# Tuning an antibody Fv against a bacterial PaaI family thioesterase

Target thioesterase: MKKYPFLEELGIEVLYAKDGESELAIDLTKKHTTSWGSMHGGVTMTLLDVCMSRAARSADPEESGAATIEMKVSFFQPGGQIGQRVTAKGRLLHNSGRMFFCEGEIWNGEKLVAKALGTFKLFHSATLSKS

Starting Fv: VH: QVQLVQSGAEVKKPGASVKVSCKASGYFFEFYYINWMRQAPGQGLEWMGWIAAIGGFTKYADKFQGRVTFTLDTSISTAYMELSRLRSDDTAVYYCARSLFSRGPFDYWGQGTLVTVSS VL: DVVMTQSPLSLPVTLGQPASISCRSSQSLLRGRGDTYLHWYLQKPGQSPQLLIYKASNRFSGVPDRFSGSGSGTDFTLKISRVEAEDVGVYYCMQTLHSPHTFGQGTKLEIK

Here is the predicted structure of the unmutated complex.
């Protein structure tokens, strides 16, 4: 079974993805941090994007992928230091058939790191269809 | 400090509509959901739904679907709940409360608004 | 709808004594790797509800440490180690995992 290279390179673990929900985790190493030693905001945004898209995808058994349309992120606190574990939780809030509205949360233990709201579009493969 | 201040008590006749306001202060309004609950006299609490302050997405409890509408005026950090086709069993204290997440606890509540529906 | 059943519904307690309130959910409130979507509120006489415990066991800011919550899945307990006069009111459990969100019937705590 082929893994997703970008997620594997970052060390992102998918712990749970079912029924419109997801959980991810990452163990912070030097490559995830800024020059001052805190988790890079880009890693935070990647975790939020993936957890929300995985939540949306988990609610549609026929999906073949998702595209991010829009994501709004609020950063509350630094994400953490090397050796700490950060978790992400995604949740599908609304499905209009065309668009999927999700929320995401980033935690370091009991510390809230960030929150996101995002809109996604799901794709479906047509393996035998011309339409 | 976080505050949710609701509009004053209302007396309505059956068949009318009521619109209750909930003005937020002391926090970034767009980060939170506003939940609406009601409590009939001598009874427990009943959740009516929520509205996301950003984007305006709503979730209504099925019991109220078709009769309740949640709206926002973000320029004044205010949420509204409108309940139509009122009946006597809609007599209750109506509360707004905020949550950070759709499944989060309600950490701060408004003072409540008594709506009385009588013939 | 998920039914939340509280026990007892009326709880007279002597000042300084412990109190315990049970809440049972008709469906599991555990989702993912340990999140439990069960919260406790106190509604003092004439007031709005106030948050005491969130996610089964976490005390909200400013809540005295004599309050504690426990449980997982379907069975939950709120404990007060030593009841004080200010603890009088109606206690509600609430689940937020399933839509609609639902409350228990309430437990009225009174001083004997």
């Amino acid at each position: 079974m082929k893994k997703y290279p970008f997620l594997e390179e970052l060390g992102i673990e998918v712990l749970y993805a079912k029924d419109g929900e997801s959980e991810l985790a990452i163990d912070l190493t030097k490559k995830h941090t800024t020059s001052w030693g805190s988790m890079h905001g880009g890693v935070t945004m990647t975790l939020l994007d993936v957890c929300m898209s995985r939540a949306a995808r988990s609610a549609d058994p026929e999906e073949s992928g998702a595209a991010t349309i829009e994501m709004k992120v609020s950063f509350f606190q630094p994400g953490g230091q090397i050796g700490q574990r950060v978790t992400a939780k995604g949740r599908l809030l609304h499905n209009s058939g065309r668009m999927f509205f999700c929320e995401g949360e980033i935690w370091n233990g009991e510390k809230l790191v960030a929150k996101a709201l995002g809109t996604f579009k799901l794709f479906h493969s047509a393996t035998l269809s011309k339409s | 400090q976080v505050q949710l201040v609701q509009s004053g008590a209302e007396v309505k006749k059956p068949g009318a509509s009521v619109k209750v306001s909930c003005k937020a202060s002391g926090y970034f309004f767009e980060f939170y959901y506003i939940n609406w609950m009601r409590q009939a006299p001598g009874q427990g609490l009943e959740w009516m739904g929520w509205i996301a302050a950003i984007g305006g997405f709503t979730k209504y409890a099925d019991k109220f679907q078709g009769r309740v509408t949640f709206t926002l005026d973000t320029s004044i950090s205010t949420a509204y709940m409108e309940l139509s086709r009122l009946r006597s069993d809609d007599t209750a204290v109506y509360y707004c409360a905020r949550s950070l997440f759709s499944r989060g606890p309600f950490d701060y509540w408004g003072q409540g608004t008594l709506v009385t529906v009588s013939s | 709808d998920v039914v939340m059943t509280q026990s007892p519904l009326s709880l007279p307690v002597t000042l300084g004594q412990p109190a315990s309130i049970s809440c049972r959910s008709s469906q599991s409130l555990l989702r993912g790797r340990g999140d439990t979507y069960l919260h406790w509120y106190l509604q003092k006489p004439g007031q709005s509800p106030q948050l005491l415990i969130y996610k089964a066991s976490n005390r909200f800011s400013g809540v005295p440490d004599r309050f504690s919550g426990s449980g997982s899945g379907t069975d939950f307990t709120l404990k007060i180690s030593r009841v004080e006069a200010e603890d009088v009111g109606v206690y509600y459990c609430m689940q937020t995992l399933h839509s609609p969100h639902t409350f228990g019937q309430g437990t009225k705590l009174e001083i004997k």

The site lay mostly on the target's β-strands, where hydrophobic residues such as L93, F101 and L117 sat among charged ones, including E21, K72, R91, E103 and K115. The Fv met this surface with its three VH loops, CDR-H1 to CDR-H3, and with CDR-L1 of VL.

Binder residues are marked VH or VL and numbered sequentially along each chain. All structures and binding outcomes here were computed, and none was measured. Each mutant was made from, and compared with, the working design, meaning the best one up to that point.

## 1. VH I54->L, VH S102->F and VL Y37->S

The mutant combining VH I54->L, VH S102->F and VL Y37->S was predicted to bind far more weakly and was set aside. Originally, VH I54 lay against target K72 and L117, VH S102 hydrogen-bonded to target E103 through both backbone and side chain, and VL Y37 hydrogen-bonded to target R91.

The mutant could not be placed reliably. Phenylalanine lacks serine's hydroxyl, and serine lacks tyrosine's reach, so lost hydrogen bonds were a plausible cause, though no single swap could be blamed.

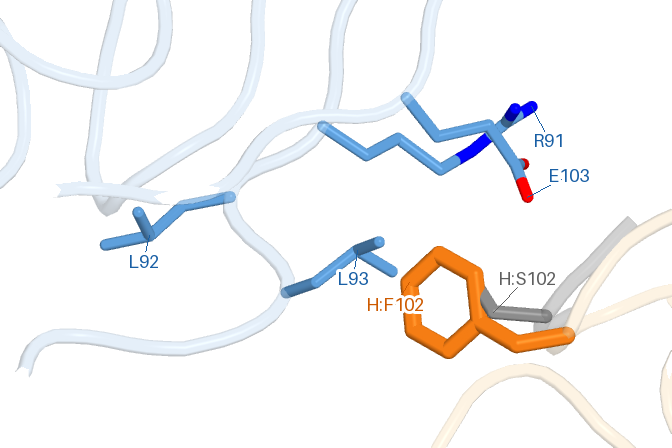
VH S102->F beside target R91, L93 and E103, with the old side chain gray, the new one orange and target residues blue. The close-ups each come from a single predicted structure, whose polar contacts are dashed; the description keeps to bonds found in a majority of the models.

## 2. VH Y33->F and VH F101->G

Swapping VH Y33->F together with VH F101->G made predicted binding much weaker, and neither was kept. VH Y33 had rested on target L93 and hydrogen-bonded to target E103, while VH F101, in CDR-H3, covered target E103, E105, W107, L112 and K115. No dependable pose emerged. Losing the tyrosine hydroxyl, the phenylalanine ring or both could have been responsible.

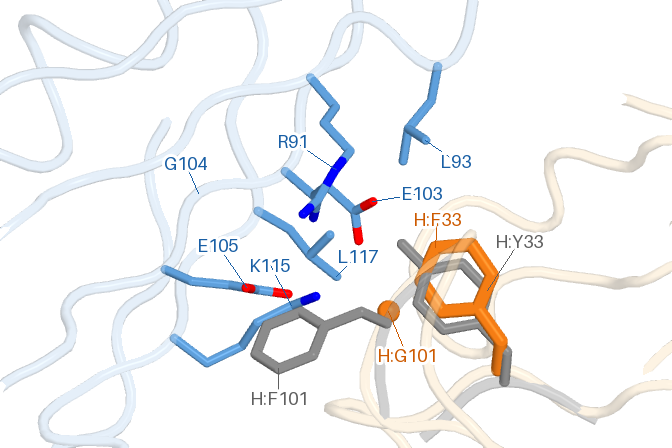
VH F101->G and VH Y33->F near target L93, E103, E105 and K115.

## 3. VH R103->P

With VH R103->P alone, the Fv was predicted to bind far more weakly, so arginine stayed. This CDR-H3 residue had formed a salt bridge with target E21 and leaned on target R91 despite their shared positive charge. The mutant's placement was uncertain. Proline removes the charge, but it also restricts the backbone, and this result alone could not separate those effects.

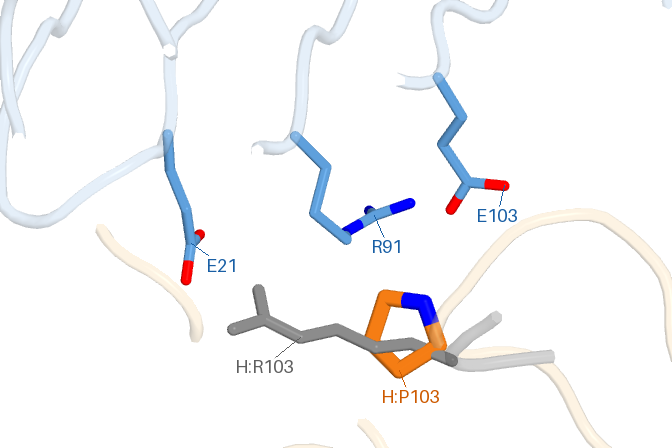
VH R103->P laid onto the earlier design's pose, with target E21, R91 and E103.

## 4. VH R103->V

VH R103->V left predicted binding about the same and was not adopted. Valine still touched target R91, giving up both the salt bridge to target E21 and the like-charge pairing with R91. Those losses may have cancelled. Since the charge was dispensable, proline's penalty probably came from its effect on the loop backbone.

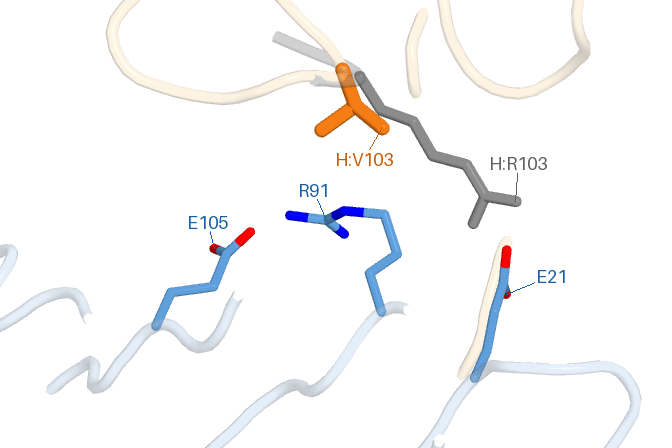
VH R103->V with target E21, R91 and E105.

## 5. VH F101->M, VH R103->G and VL K55->E

A mutant carrying VH F101->M, VH R103->G and VL K55->E was predicted to bind about as tightly as the working design, which remained in place. Methionine preserved the phenylalanine's contacts except target W107, suggesting that a long, flexible hydrophobe could cover this patch. Glycine only grazed target R91. The VL K55 swap in CDR-L2 removed a positive charge near target K89 without adding a lasting contact, and VL R33 now brought its own positive charge near that lysine.

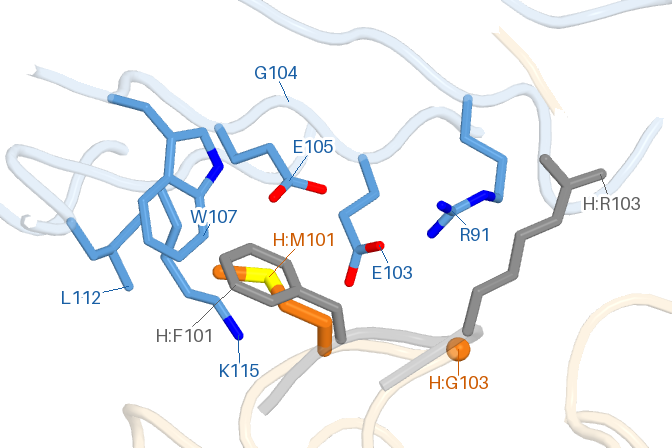
VH F101->M and VH R103->G with target R91, E103, E105, W107, L112 and K115.

## 6. VH R103->P, VL L30->V and VL R31->A

Together, VH R103->P, VL L30->V and VL R31->A weakened predicted binding and were dropped. Proline lay against target R91, but the salt bridges from VH R103 and VL R31 to target E21 were gone, as was VL R31's contact with target Y16. VL position 30 made no consistent contact either way. Elsewhere, VH F57 lost target H94 and VH F101 lost target W107.

Leaving target E21 without its partners may have hurt. The contacts did not explain why the penalty was smaller than for proline alone.

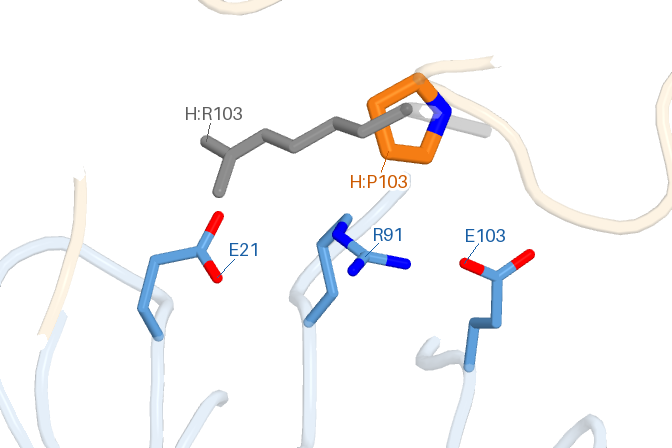
VH R103->P with target E21, R91 and E103.

## 7. VH R103->E and VL K55->W

The mutant with VH R103->E and VL K55->W was predicted to bind much more weakly and was discarded. It yielded no trustworthy structure. Glutamate could have repelled target E21, the arginine's former partner, while the bulky tryptophan might have crowded the region near target K89. Neither swap was tested alone.

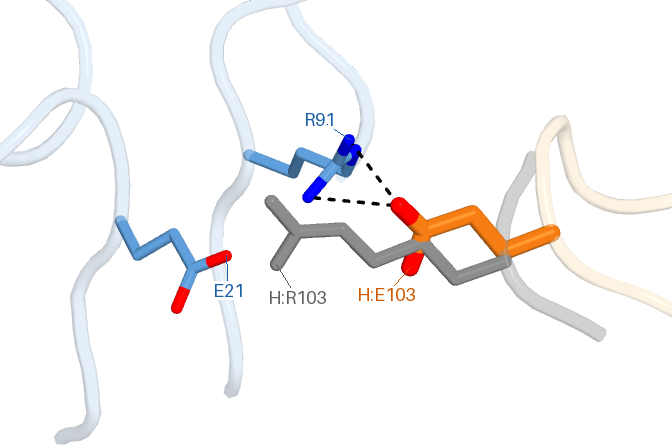
VH R103->E beside target E21 and R91.

## 8. VH F31->I

After VH F31->I, the Fv was predicted to bind more tightly, and it became the working design. In CDR-H1, phenylalanine had contacted target S74 and F76. Isoleucine kept target F76 and the backbone hydrogen bond to target K115, while VH F101 lost target W107. These contacts did not explain the gain, although a smaller side chain may have fitted more easily beside that backbone bond.

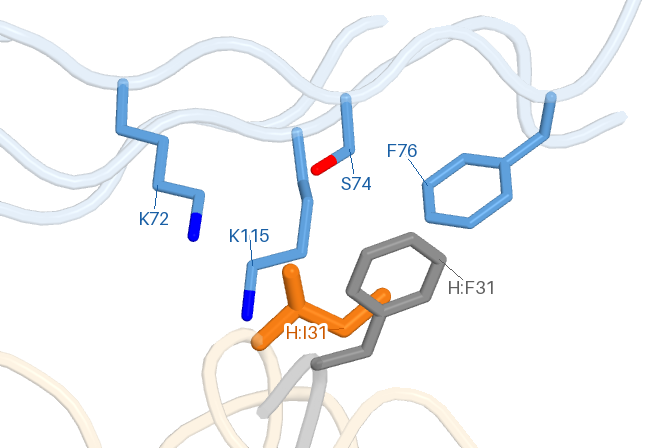
VH F31->I with target K72, S74, F76 and K115.

## 9. VH F57->I

Predicted binding was essentially unchanged by VH F57->I, so the working design kept phenylalanine. Both side chains at this CDR-H2 position sat against target H94 and F101, although the mutant lost the contact between VH I54 and target K72. The patch appeared to accept an aliphatic group as readily as a ring.

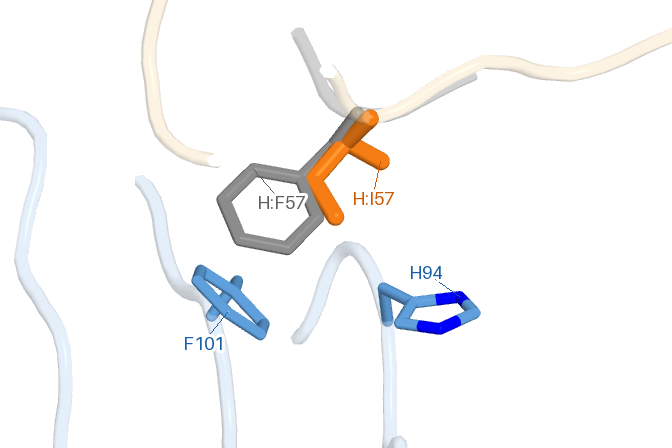
VH F57->I beside target H94 and F101.

## 10. VH F57->T and VH F101->Y

Pairing VH F57->T with VH F101->Y gave a mutant predicted to bind more weakly, and it was not carried forward. The small, polar threonine only brushed target H94 and F101. Tyrosine kept target E105 and reached W107, but gave up target E103, L112 and K115.

Elsewhere, VH Y33 gained packing against target E103 and VL K55 formed a salt bridge with target E110, while VH E30 lost one with target K72. Poorer packing at either swapped position could have outweighed the gains.

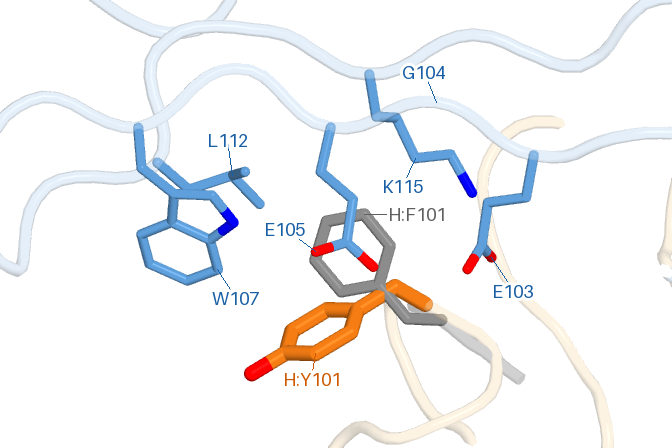
VH F101->Y with target E103, E105, W107, L112 and K115.

## 11. VH A52->V and VH F57->I

VH A52->V with VH F57->I tightened predicted binding, and both entered the working design. Valine lightly touched target L117, where alanine had made no stable contact, and VH I57 held target H94 and F101. Nearby, VH I54 exchanged target K72 for target F101 and G118. VH F101 regained target W107, and VH I31 lost target F76.

Because VH F57->I alone had been neutral, valine probably supplied the gain, at least alongside isoleucine. It may have worked by settling CDR-H2 against the strands.

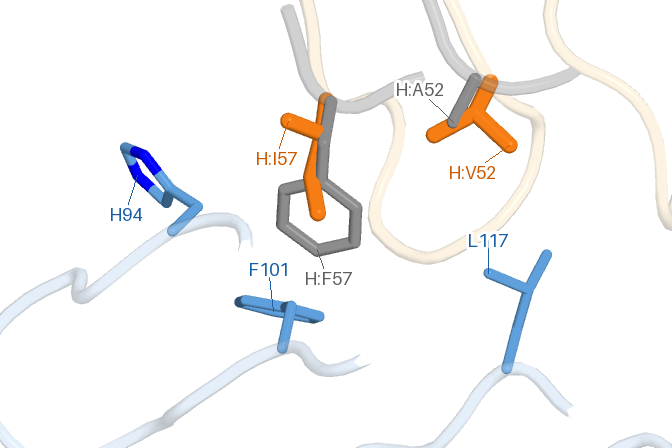
VH F57->I and VH A52->V with target H94, F101 and L117.

## 12. VL R33->F

The VL R33->F mutant was predicted to bind about as well as the working design, which retained arginine. This CDR-L1 position traded contact with target E23 for target L15. VH W50 gained target L93, but VL D35 approached the like-charged target E23. VH I54 lost target F101, VH F101 lost target W107, and VH S102 lost a hydrogen bond to target R91. The gains and losses apparently balanced.

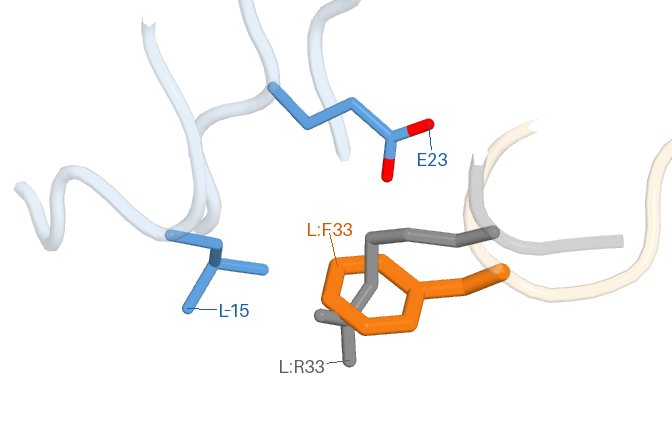
VL R33->F with target L15 and E23.

## 13. VH Y33->R

With VH Y33->R, predicted binding became far weaker, so tyrosine stayed. Arginine replaced the hydrogen bond to target E103 with a salt bridge, and VH V52 sat more firmly on target L117. However, the ring's packing against target L93 disappeared, and the new positive charge lay near target K115. Those costs probably exceeded the value of the bridge, a risk wherever opposite charges sit close together on a target.

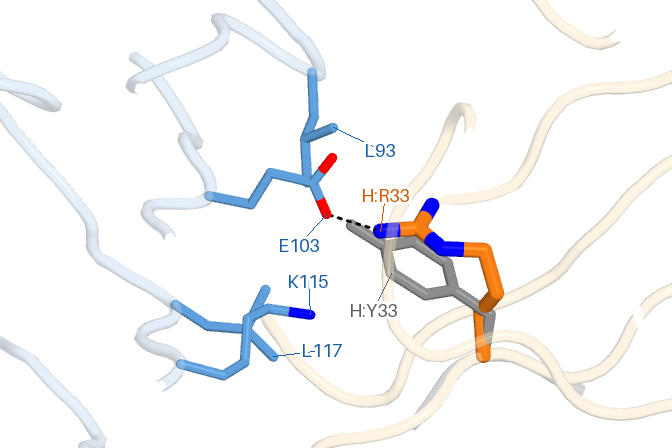
VH Y33->R with target L93, E103, K115 and L117.

## 14. VH F28->D, VH G55->E and VH I57->L

Carrying VH F28->D, VH G55->E and VH I57->L, the Fv was predicted to bind more tightly and became the working design. VH F28 had lain against target K72, and aspartate now formed a salt bridge with it. VH E55 rested on target F101, which glycine had scarcely reached, though it brought a negative charge near target E70. VH L57 added target L93 while keeping target H94 and F101.

VH F101 lost target W107, and VH S102 lost its hydrogen bond to target R91. Charge pairing and broader CDR-H2 packing plausibly outweighed these losses, but the credit could not be divided among the swaps.

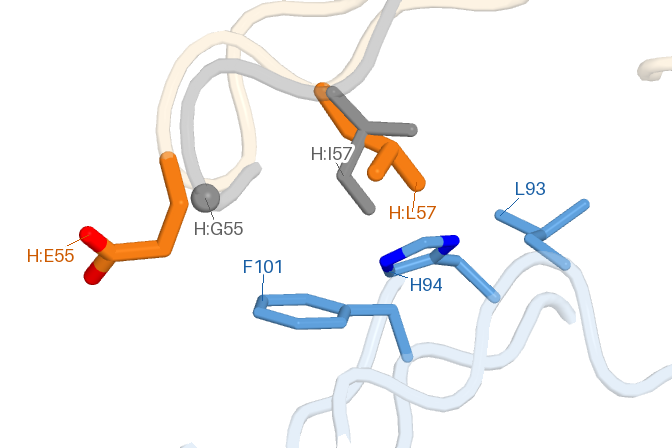
VH I57->L and VH G55->E with target L93, H94 and F101.

## 15. VH F101->I

The single swap VH F101->I produced a mutant predicted to bind far more weakly, and it was rejected. Isoleucine retained target E105 and K115 but lost target E103 and L112. The Fv also shifted on the target, and VL Y37 lost its hydrogen bond to target R91. Hydrophobicity alone seemed insufficient: the shorter, β-branched side chain probably could not span the patch as phenylalanine and methionine had.

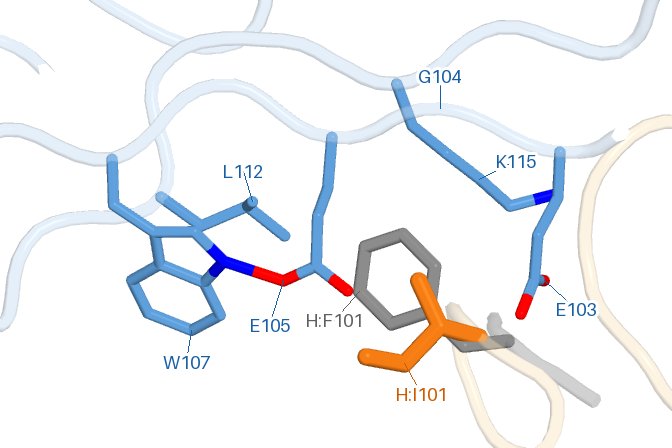
VH F101->I with target E103, E105, L112 and K115.

## 16. VL R33->Y

VL R33->Y weakened predicted binding and was not kept. Arginine had lain against target E23 and made a backbone hydrogen bond to it. Tyrosine touched target L15 and E23 without that bond, and VH L57 lost target F101. The bond had not been among the arginine's contacts when phenylalanine was tried, which may explain why that similar swap was tolerated.

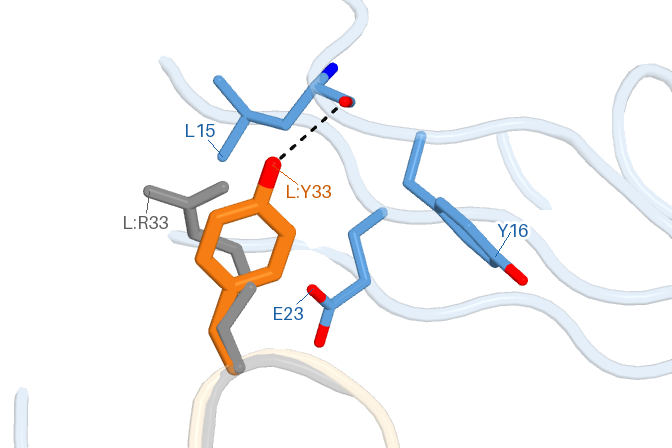
VL R33->Y with target L15, Y16 and E23.

## The best design and what the target wants

Mutant 14 was the best overall and was predicted to bind far more tightly than the starting Fv, with a confidently modelled interface. It carried VH F28->D, F31->I, A52->V, G55->E and F57->L, with VL unchanged.

Final Fv: VH: QVQLVQSGAEVKKPGASVKVSCKASGYDFEIYYINWMRQAPGQGLEWMGWIVAIEGLTKYADKFQGRVTFTLDTSISTAYMELSRLRSDDTAVYYCARSLFSRGPFDYWGQGTLVTVSS VL: DVVMTQSPLSLPVTLGQPASISCRSSQSLLRGRGDTYLHWYLQKPGQSPQLLIYKASNRFSGVPDRFSGSGSGTDFTLKISRVEAEDVGVYYCMQTLHSPHTFGQGTKLEIK

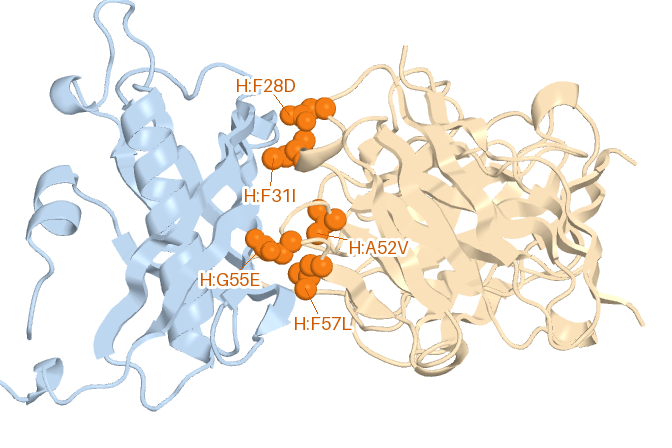
The whole final complex, with the target pale blue, the binder pale orange and side chains that differ from the start as orange spheres.

The predictions favored an interface centred on target E103 and K115. VH Y33 supplied both a ring for target L93 and a hydroxyl for E103, while VH F101 supplied a broad hydrophobic surface, for which methionine was a possible substitute. Around them, VH I31 and VH L100 made backbone hydrogen bonds to target K115, VH S102 bonded to target E103, and VL Y37 bonded to target R91, although the separate value of these bonds was not tested.

Around target L93, H94, F101 and L117, the predictions favored aliphatic side chains in CDR-H2: VH V52, I54 and L57. In CDR-H1, isoleucine was preferred to phenylalanine at VH 31. VH D28, facing target K72, and VH E55 were favored as part of a set with VH L57. The best design also kept VL R31 paired with target E21, VL R33 against target E23 and VL D35 paired with target K89. VH 103 was more permissive, accepting valine and, in combination, glycine.

The clearest swaps to avoid, by prediction, were arginine at VH 33, isoleucine at VH 101 and proline at VH 103. Glycine or tyrosine at VH 101, threonine at VH 57, glutamate at VH 103 and removal of the polar contacts at VH 102, VL 31 or VL 37 were also suspect, but appeared only alongside other swaps.